The binder covers an exposed, acidic stretch of β-strand on an acylphosphatase from the Terrabacteria group, along with the loop leading into it and part of a neighboring helix. All structures here are models, and every effect on binding is a computed estimate that no experiment has checked.

Target sequence: MRRVRVTISGEVQGVGYRYTMQRVAERAGTVGWVRNLRDGRVEAEIEGTDAAVRDVLTWAAEGPRGGYVDDLSVQDLPPIGGDGFEVRRDG

Starting nanobody (VHH): EVQLVESGGGLVQPGRSLTLSCAASGFINAISPRGWYRQAPGKQRELVAAISTDGTDYADSVKGRFTISRDNAKNSIYLQMNSLRPEDTALYYCAKVISIFTWGRTGYRPLYWGQGTQVTVSS

In silico complex, binder last:
């Protein structure tokens, strides 16, 4: 099991990024959360098998059609477990 | 739709200079990370230079000879290529890249490509 903290910049808010990530993460069988930040970035934590996390990160780098990604920063974290993949309140 | 249009390629003698240009249109912000890649005959496409808000990066083979720059008003990037050598002969591509930072290192993943412009260095 692998857990990552991800920070995404670009044209990533107001384009369906969070809700699309939630669907992608659920289909990959990962748990965690995603939220907008006040500075215009998106932040997420994603936990699952190495392959599942890689699949979500591959999508996260591309983003949805209405926007684009400029930077993706990934930090490894210890797994904490959990349930589902949540769109969380803005941070 | 993102469109990237390269120009400025050509045939030049060794030791001479060329400037490549790449204009972006569509949904790309002028400060979005971009880069130049090249593909020589029989070789894999390789990163030559990248530019982002955090600075510039260069392949070791071109450091000191090539300079990447941008003009935000024209949504364009440039590659100034000085002291050209026959091994610089390649098809040069402009790309929109994603800057990926892990473990204190920056990598780049190309997302959108131009059609390429040929640079041939020969006497």
């Amino acid at each position: 099991m692998r857990r990552v903290r991800v920070t995404i910049s670009g044209e990533v808010q107001g384009v369906g990024y969070r809700y699309t990530m939630q669907r992608v993460a659920e289909r990959a069988g990962t748990v965690g959360w995603v939220r907008n930040l006040r500075d215009g970035r998106v932040e997420a934590e994603i936990e699952g098998t190495d392959a599942a996390v890689r699949d979500v990160l591959t999508w996260a780098a591309e983003g949805p059609r209405g926007g684009y990604v400029d930077d993706l920063s990934v930090q490894d974290l210890p797994p904490i477990g959990g349930d589902g993949f949540e769109v969380r309140r803005d941070g | 739709e993102v469109q990237l249009v390269e120009s400025g390629g050509g045939l030049v003698q060794p030791g001479r200079s060329l400037t490549l240009s790449c204009a972006a249109s569509g949904f790309i912000n002028a400060i979005s990370p971009r880069g130049w890649y090249r593909q020589a005959p029989g070789k894999q496409r390789e990163l030559v230079a990248a530019i982002s808000t955090d600075g510039t990066d260069y392949a070791d083979s071109v450091k000191g000879r090539f300079t990447i720059s941008r003009d935000n008003a024209k949504n364009s990037i440039y590659l100034q290529m000085n002291s050209l050598r026959p091994e610089d002969t390649a098809l040069y591509y402009c790309a929109k890249v994603i800057s990926i930072f892990t473990w204190g290192r920056t990598g780049y993943r190309p997302l959108y490509w131009g059609q390429g412009t040929q640079v041939t260095v020969s006497s």

Residues are numbered sequentially along each chain, not by an antibody scheme. In the starting model, the binder's CDR3 lies alongside the target strand, with Ser99 and Phe101 pairing backbone to backbone with target Asp70, Leu72 and Val74. Binder Ser32, in CDR1, and Lys96, in CDR3, both engage target Asp70. Each step makes substitutions in the running best, which is initially this nanobody.

## Step 1: positions 98 and 100

Together, p.Ile98Tyr and p.Ile100Trp give a large predicted loss. These CDR3 isoleucines rest against target Val69 and Leu72, respectively, whereas the variant cannot be placed reliably on the target. The aromatic rings may be too bulky for the paired strands, though either could be responsible.

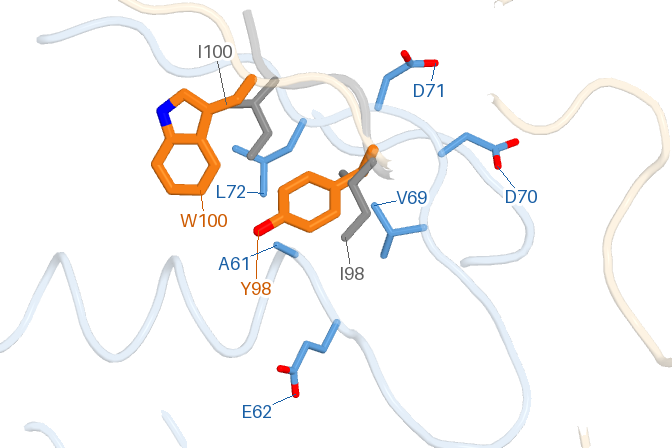
The p.Ile98Tyr and p.Ile100Trp variant is overlaid on the earlier pose, with old side chains gray, new ones orange, and target residues, including Val69 and Leu72, blue. The close-ups each come from a single predicted structure, whose polar contacts are dashed; the text goes by what most predictions agree on, which may be fewer bonds.

## Step 2: positions 32 and 99

The calculation strongly disfavors p.Ser32Phe with p.Ser99Lys. Binder Ser32 originally hydrogen-bonds to target Asp70, and Ser99 to target Asp71. No dependable binding arrangement emerges with the larger residues, so crowding is plausible but cannot be traced to either site.

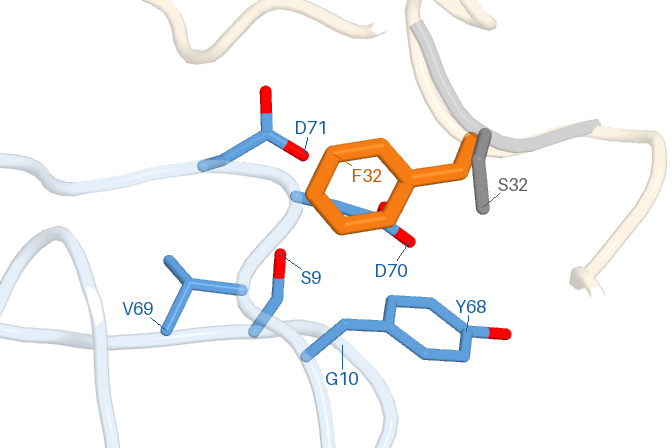
An overlay on the earlier pose shows p.Ser32Phe near target Tyr68 and Asp70.

## Step 3: position 32

On its own, p.Ser32Asn is predicted to diminish binding sharply. Asparagine could in principle replace serine's hydrogen bond to target Asp70, yet the model finds no convincing placement. Polarity alone seems insufficient here, and the starting design remains the running best.

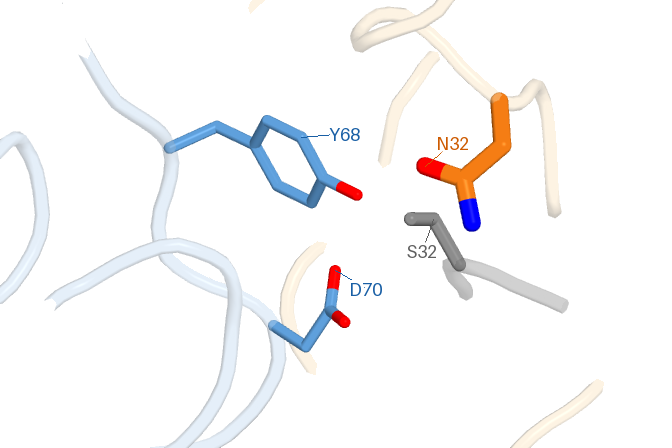
Target Tyr68 and Asp70 appear with p.Ser32Asn, superimposed on the earlier pose.

## Step 4: position 98

The substitution p.Ile98Val brings a large predicted gain and is carried forward. Isoleucine contacts target Val69, while valine, one carbon smaller, also meets Ala61 and Asp71. Binder Phe101 additionally settles against target Asp71 and Ser73. Trimming the side chain probably lets CDR3 sit closer while keeping the nonpolar, β-branched character that suits a strand.

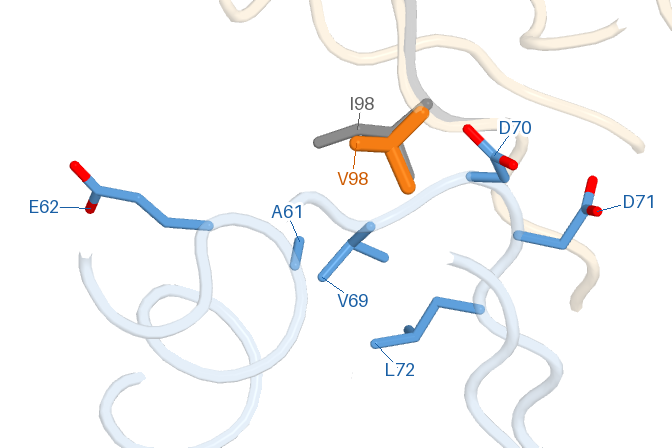
The substitution p.Ile98Val is shown among target Ala61, Val69 and Asp71.

## Step 5: positions 33 and 111

With p.Pro33His and p.Leu111Ser, the modelled interface deteriorates. Histidine keeps proline's contact with target Asp70 and adds a hydrogen bond to Asp71, but serine gives up leucine's contact with target Glu62. Binder Asn29 and Ser32 lose their hydrogen bonds, and Thr102 leaves target Val74. Proline's rigidity may help position CDR1, although this pair does not isolate it.

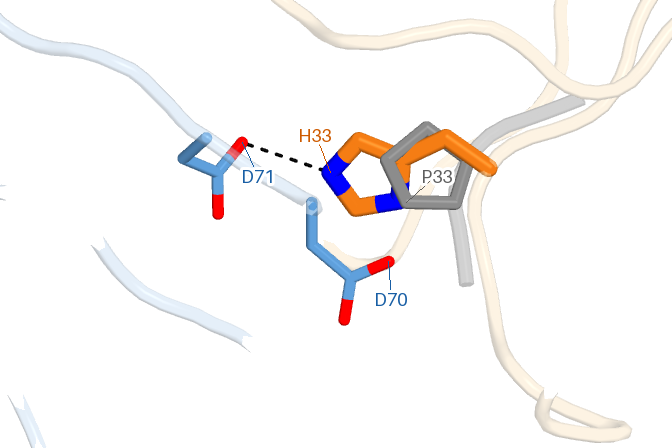
Target Asp70 and Asp71 are drawn beside p.Pro33His.

## Step 6: positions 99 and 103

Combining p.Ser99Leu and p.Trp103Tyr leaves predicted binding about level, and neither is kept. Leucine trades serine's hydrogen bond to target Asp71 for simple packing, while the backbone pairing with Asp70 and Leu72 survives. Binder residue 103 only grazes the target either way. At position 99, the backbone appears to matter more than the hydroxyl.

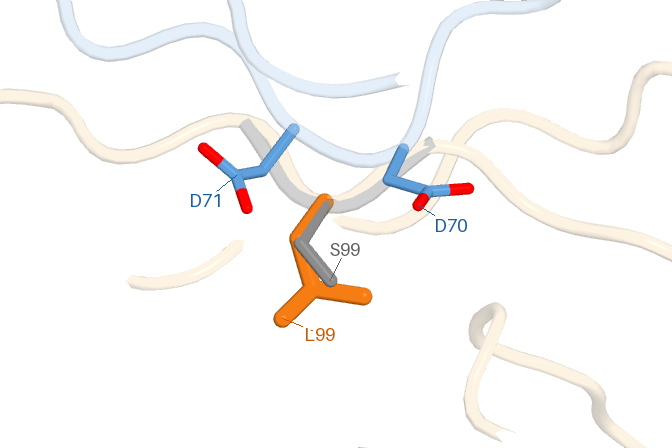
The substitution p.Ser99Leu appears next to target Asp70 and Asp71.

## Step 7: positions 27 and 98

The pair p.Phe27Tyr and p.Val98Asn is heavily disfavored by the calculation. In the running best, Phe27 leans on target Tyr68 and Val98 fits among target Ala61, Val69 and Asp71. The variant has no trustworthy pose. Burying a polar amide in valine's place is a likely cost, but the added tyrosine hydroxyl may also contribute.

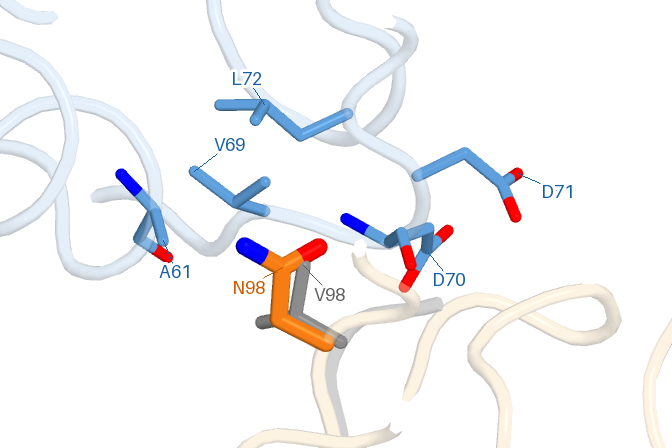
Laid onto the earlier pose, p.Val98Asn is shown with target Ala61, Val69 and Asp71.

## Step 8: position 103

Taken alone, p.Trp103Tyr makes no appreciable difference to predicted binding. Tryptophan skims target Val74, Gln75 and Asp76, while tyrosine lies against Asp76 and hydrogen-bonds to it. A bond at the rim may gain little because water serves equally well as a partner. The running best keeps Trp103.

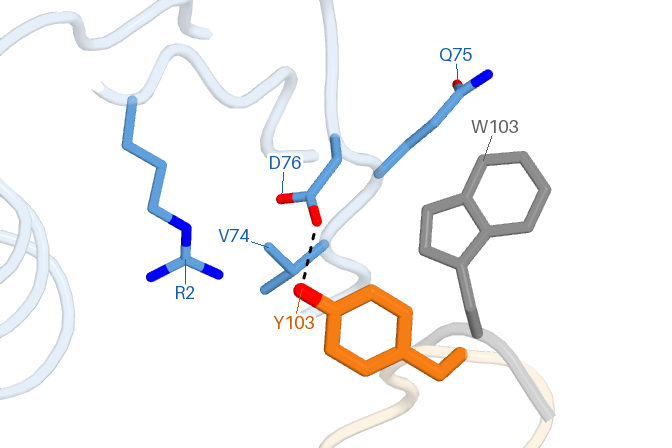
Target Val74, Gln75 and Asp76 are shown around p.Trp103Tyr.

## Step 9: positions 29 and 101

Introducing p.Asn29Ser and p.Phe101Lys is predicted to boost binding, and both enter the running best. Lysine preserves the backbone pairing with target Leu72 and Val74 and forms a salt bridge with Asp71, where phenylalanine offers only packing. Binder Ser29 keeps the backbone hydrogen bond to target Tyr68, and Phe27 gains contact with target Glu11. Charge complementarity is the likeliest explanation, though the substitutions are not tested separately.

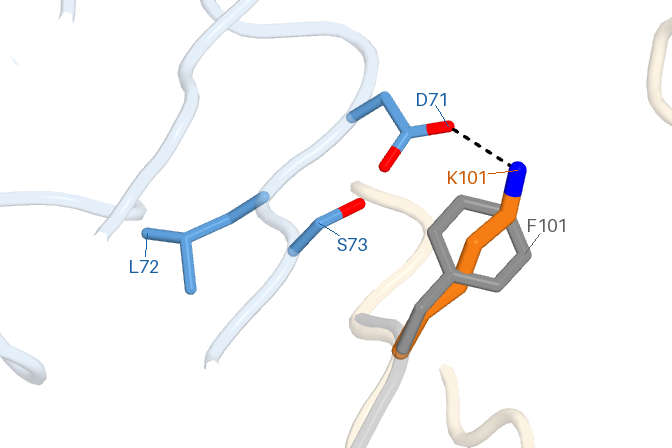
The substitution p.Phe101Lys is drawn with target Asp71, Leu72 and Ser73.

## Step 10: positions 96 and 109

Applying p.Lys96Ala and p.Arg109Ser produces a predicted loss. Binder Lys96 and Arg109 form salt bridges with target Asp70 and Glu62, respectively, and hydrogen-bond to the target backbone at Val69 and Thr58. The short replacements do none of this. New CDR1 packing against target Gly67 and Tyr68 apparently cannot compensate, and binder Ser29 also loses its hydrogen bond.

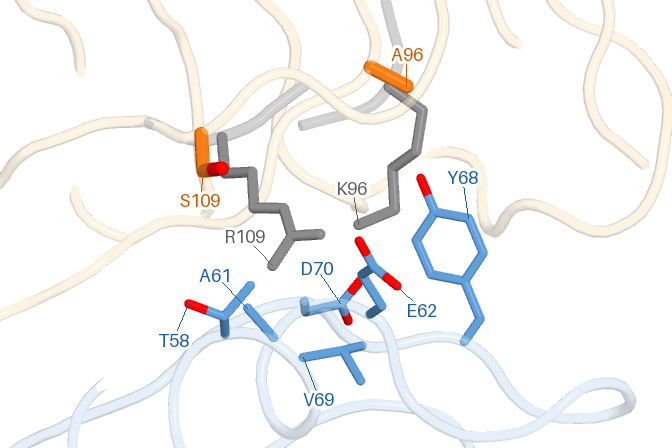
Both p.Lys96Ala and p.Arg109Ser are shown with target Thr58, Glu62, Val69 and Asp70.

## Step 11: positions 102 and 111

After p.Thr102Val and p.Leu111Ala, computed binding is essentially unchanged, so the running best stands. Valine touches target Val74 much as the similarly shaped threonine does. Alanine drops leucine's contact with target Glu62, while binder Val98 and Arg109 disengage from target Ala61 and Thr58. These contacts seem dispensable, unless the new valine offsets their loss.

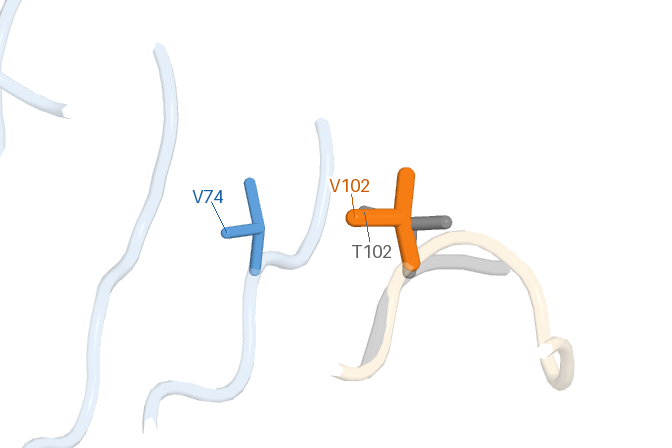
Target Val74 is drawn alongside p.Thr102Val.

## Step 12: positions 27 and 32

Under p.Phe27Arg and p.Ser32Glu, the modelled interface deteriorates severely. Arginine stays against target Tyr68 and makes a salt bridge with Glu11, but glutamate replaces serine's hydrogen bond with a negative charge beside target Asp70. Binder Ser29 loses its bond to target Tyr68 as well. Repulsion and extra bulk at position 32 plausibly outweigh the new ion pair.

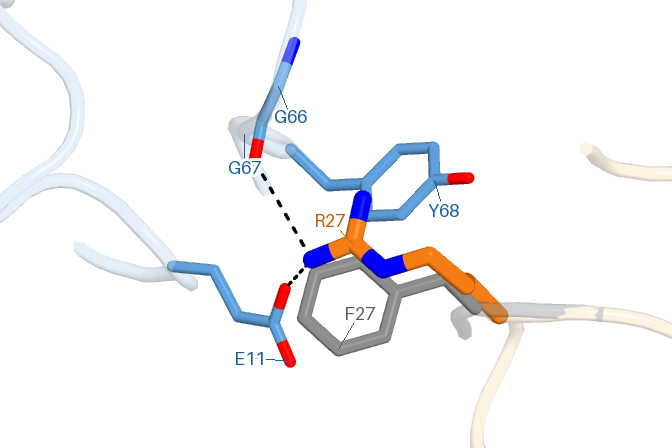
The substitution p.Phe27Arg appears with target Glu11, Gly67 and Tyr68.

## Step 13: positions 103 and 111

The combination of p.Trp103Gly and p.Leu111Ala is favored by the calculation and becomes the running best. Residue 103 still only brushes target Val74, and the contact losses of step 11 recur. Meanwhile, binder Arg109 nestles against target Glu62, and Phe27 reaches target Gly67. These shifts do not clearly explain the gain. The neutral result of step 11 hints at a role for glycine, but neither substitution is isolated.

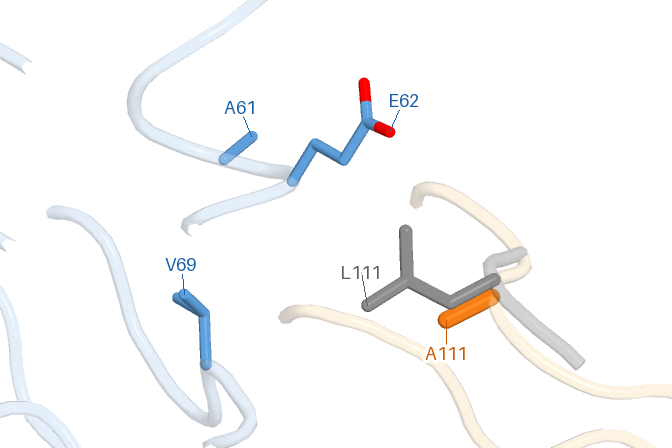
Target Ala61, Glu62 and Val69 are shown near p.Leu111Ala.

## Step 14: positions 32 and 101

Pairing p.Ser32Arg with p.Lys101His leads to a large predicted loss. Arginine forms salt bridges with target Glu11 and Asp70, yet binder Phe27 loses its hold on target Glu11, Gly67 and Tyr68 as other CDR1 residues move in. Histidine reduces lysine's salt bridge with target Asp71 to a hydrogen bond. Even a complementary charge at position 32 may cost too much if CDR1 must rearrange around it.

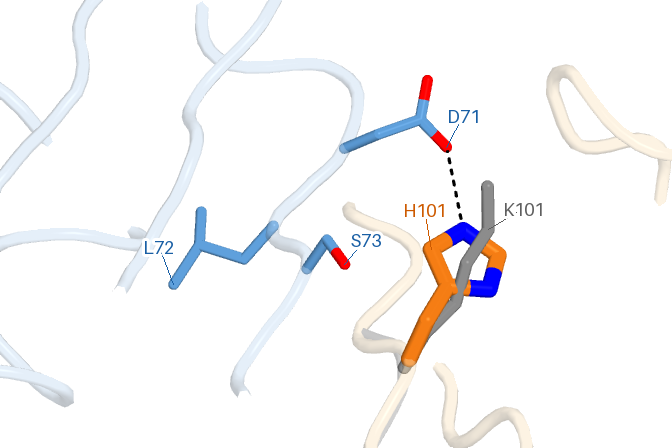
The substitution p.Lys101His is shown beside target Asp71, Leu72 and Ser73.

## Step 15: positions 32 and 100

Jointly, p.Ser32Tyr and p.Ile100Ala are predicted to diminish binding greatly. The nanobody adopts a different pose, with residue 32 moving from target Asp70 to Ala61, Asp71 and Leu72. Residue 100 leaves target Leu72 and scarcely reaches Gly67 and Tyr68. Tyrosine's new contacts thus seem to come at the expense of the original fit.

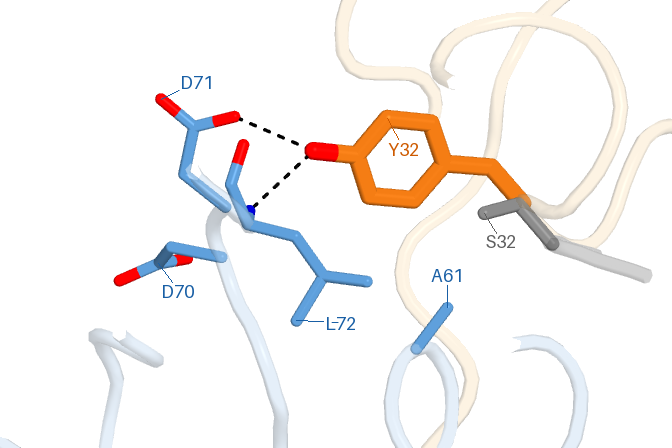
With the old binder laid onto the new pose, p.Ser32Tyr is shown near target Ala61, Asp70, Asp71 and Leu72.

## Step 16: position 32

The single substitution p.Ser32Trp is strongly disfavored by the calculation. Serine's hydrogen bond to target Asp70 gives way to a glancing contact, and binder Ser29 and Phe27 lose their links to target Tyr68 and Gly67, respectively. Binder Asp54 escapes the like charge of target Asp71, but the site seems too tight for an indole ring.

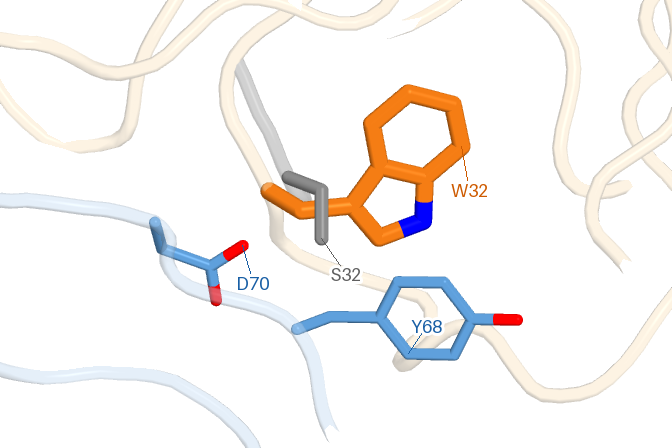
Target Tyr68 and Asp70 are drawn with p.Ser32Trp.

## Step 17: positions 32 and 98

For p.Ser32Thr with p.Val98Asp, the predicted loss is large. The original residues contact target Asp70 (Ser32) and Val69 and Asp71 (Val98), and the variant yields no credible complex. Aspartate would bring negative charge into a snug site beside an acidic strand, which could explain the result, so threonine's own effect stays unresolved.

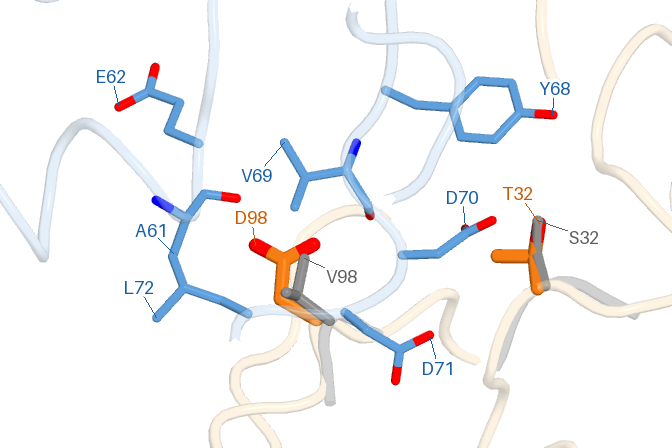
An overlay on the earlier pose shows p.Ser32Thr and p.Val98Asp with target Val69, Asp70 and Asp71.

## The resulting design

The best design overall comes from step 13. It carries p.Asn29Ser, p.Ile98Val, p.Phe101Lys, p.Trp103Gly and p.Leu111Ala, and shows a large predicted gain over the start, with a confidently modelled interface.

Final sequence: EVQLVESGGGLVQPGRSLTLSCAASGFISAISPRGWYRQAPGKQRELVAAISTDGTDYADSVKGRFTISRDNAKNSIYLQMNSLRPEDTALYYCAKVVSIKTGGRTGYRPAYWGQGTQVTVSS

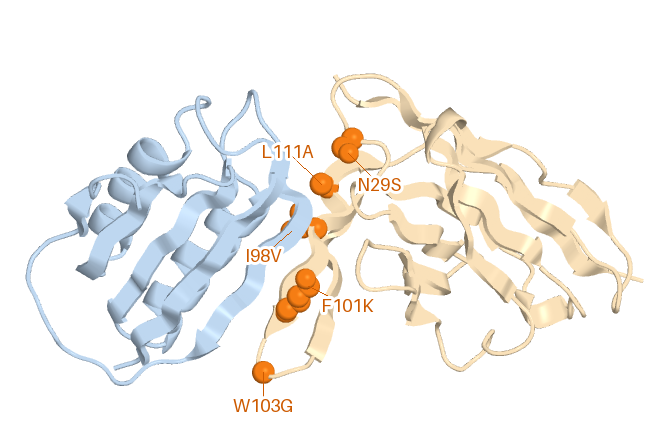
The whole final complex is shown with the target pale blue, the binder pale orange, and side chains that differ from the start as orange spheres.

## What the target wants from a binder

The predictions favor a CDR3 that pairs with the target strand through the backbone of binder residues 99 and 101. Position 98 suits a compact nonpolar side chain, with valine well ahead of isoleucine, while Ile100 and Thr102 cover target Leu72 and Val74. Around this core, the favored designs match positive charges to the target's acids: binder Lys96 to Asp70, Lys101 to Asp71, and Arg109 to Glu62.

In CDR1, the calculation prefers a small serine at position 32, hydrogen-bonded to target Asp70, since every variant that replaces it fares far worse. The best design also keeps Pro33 against that aspartate and Phe27 against target Tyr68. Binder positions 103 and 111 can be small, and the side chains at 99 and 102 appear to allow some variation.

The predictions argue against enlarging residue 32. With less certainty, because the substitutions come in pairs, they also discourage bulky or polar residues at 98, large size changes at 100, new acids facing the target's aspartates, and removal of the basic side chains. Extra hydrogen bonds or salt bridges bring no predicted benefit in variants that disturb how the loops sit.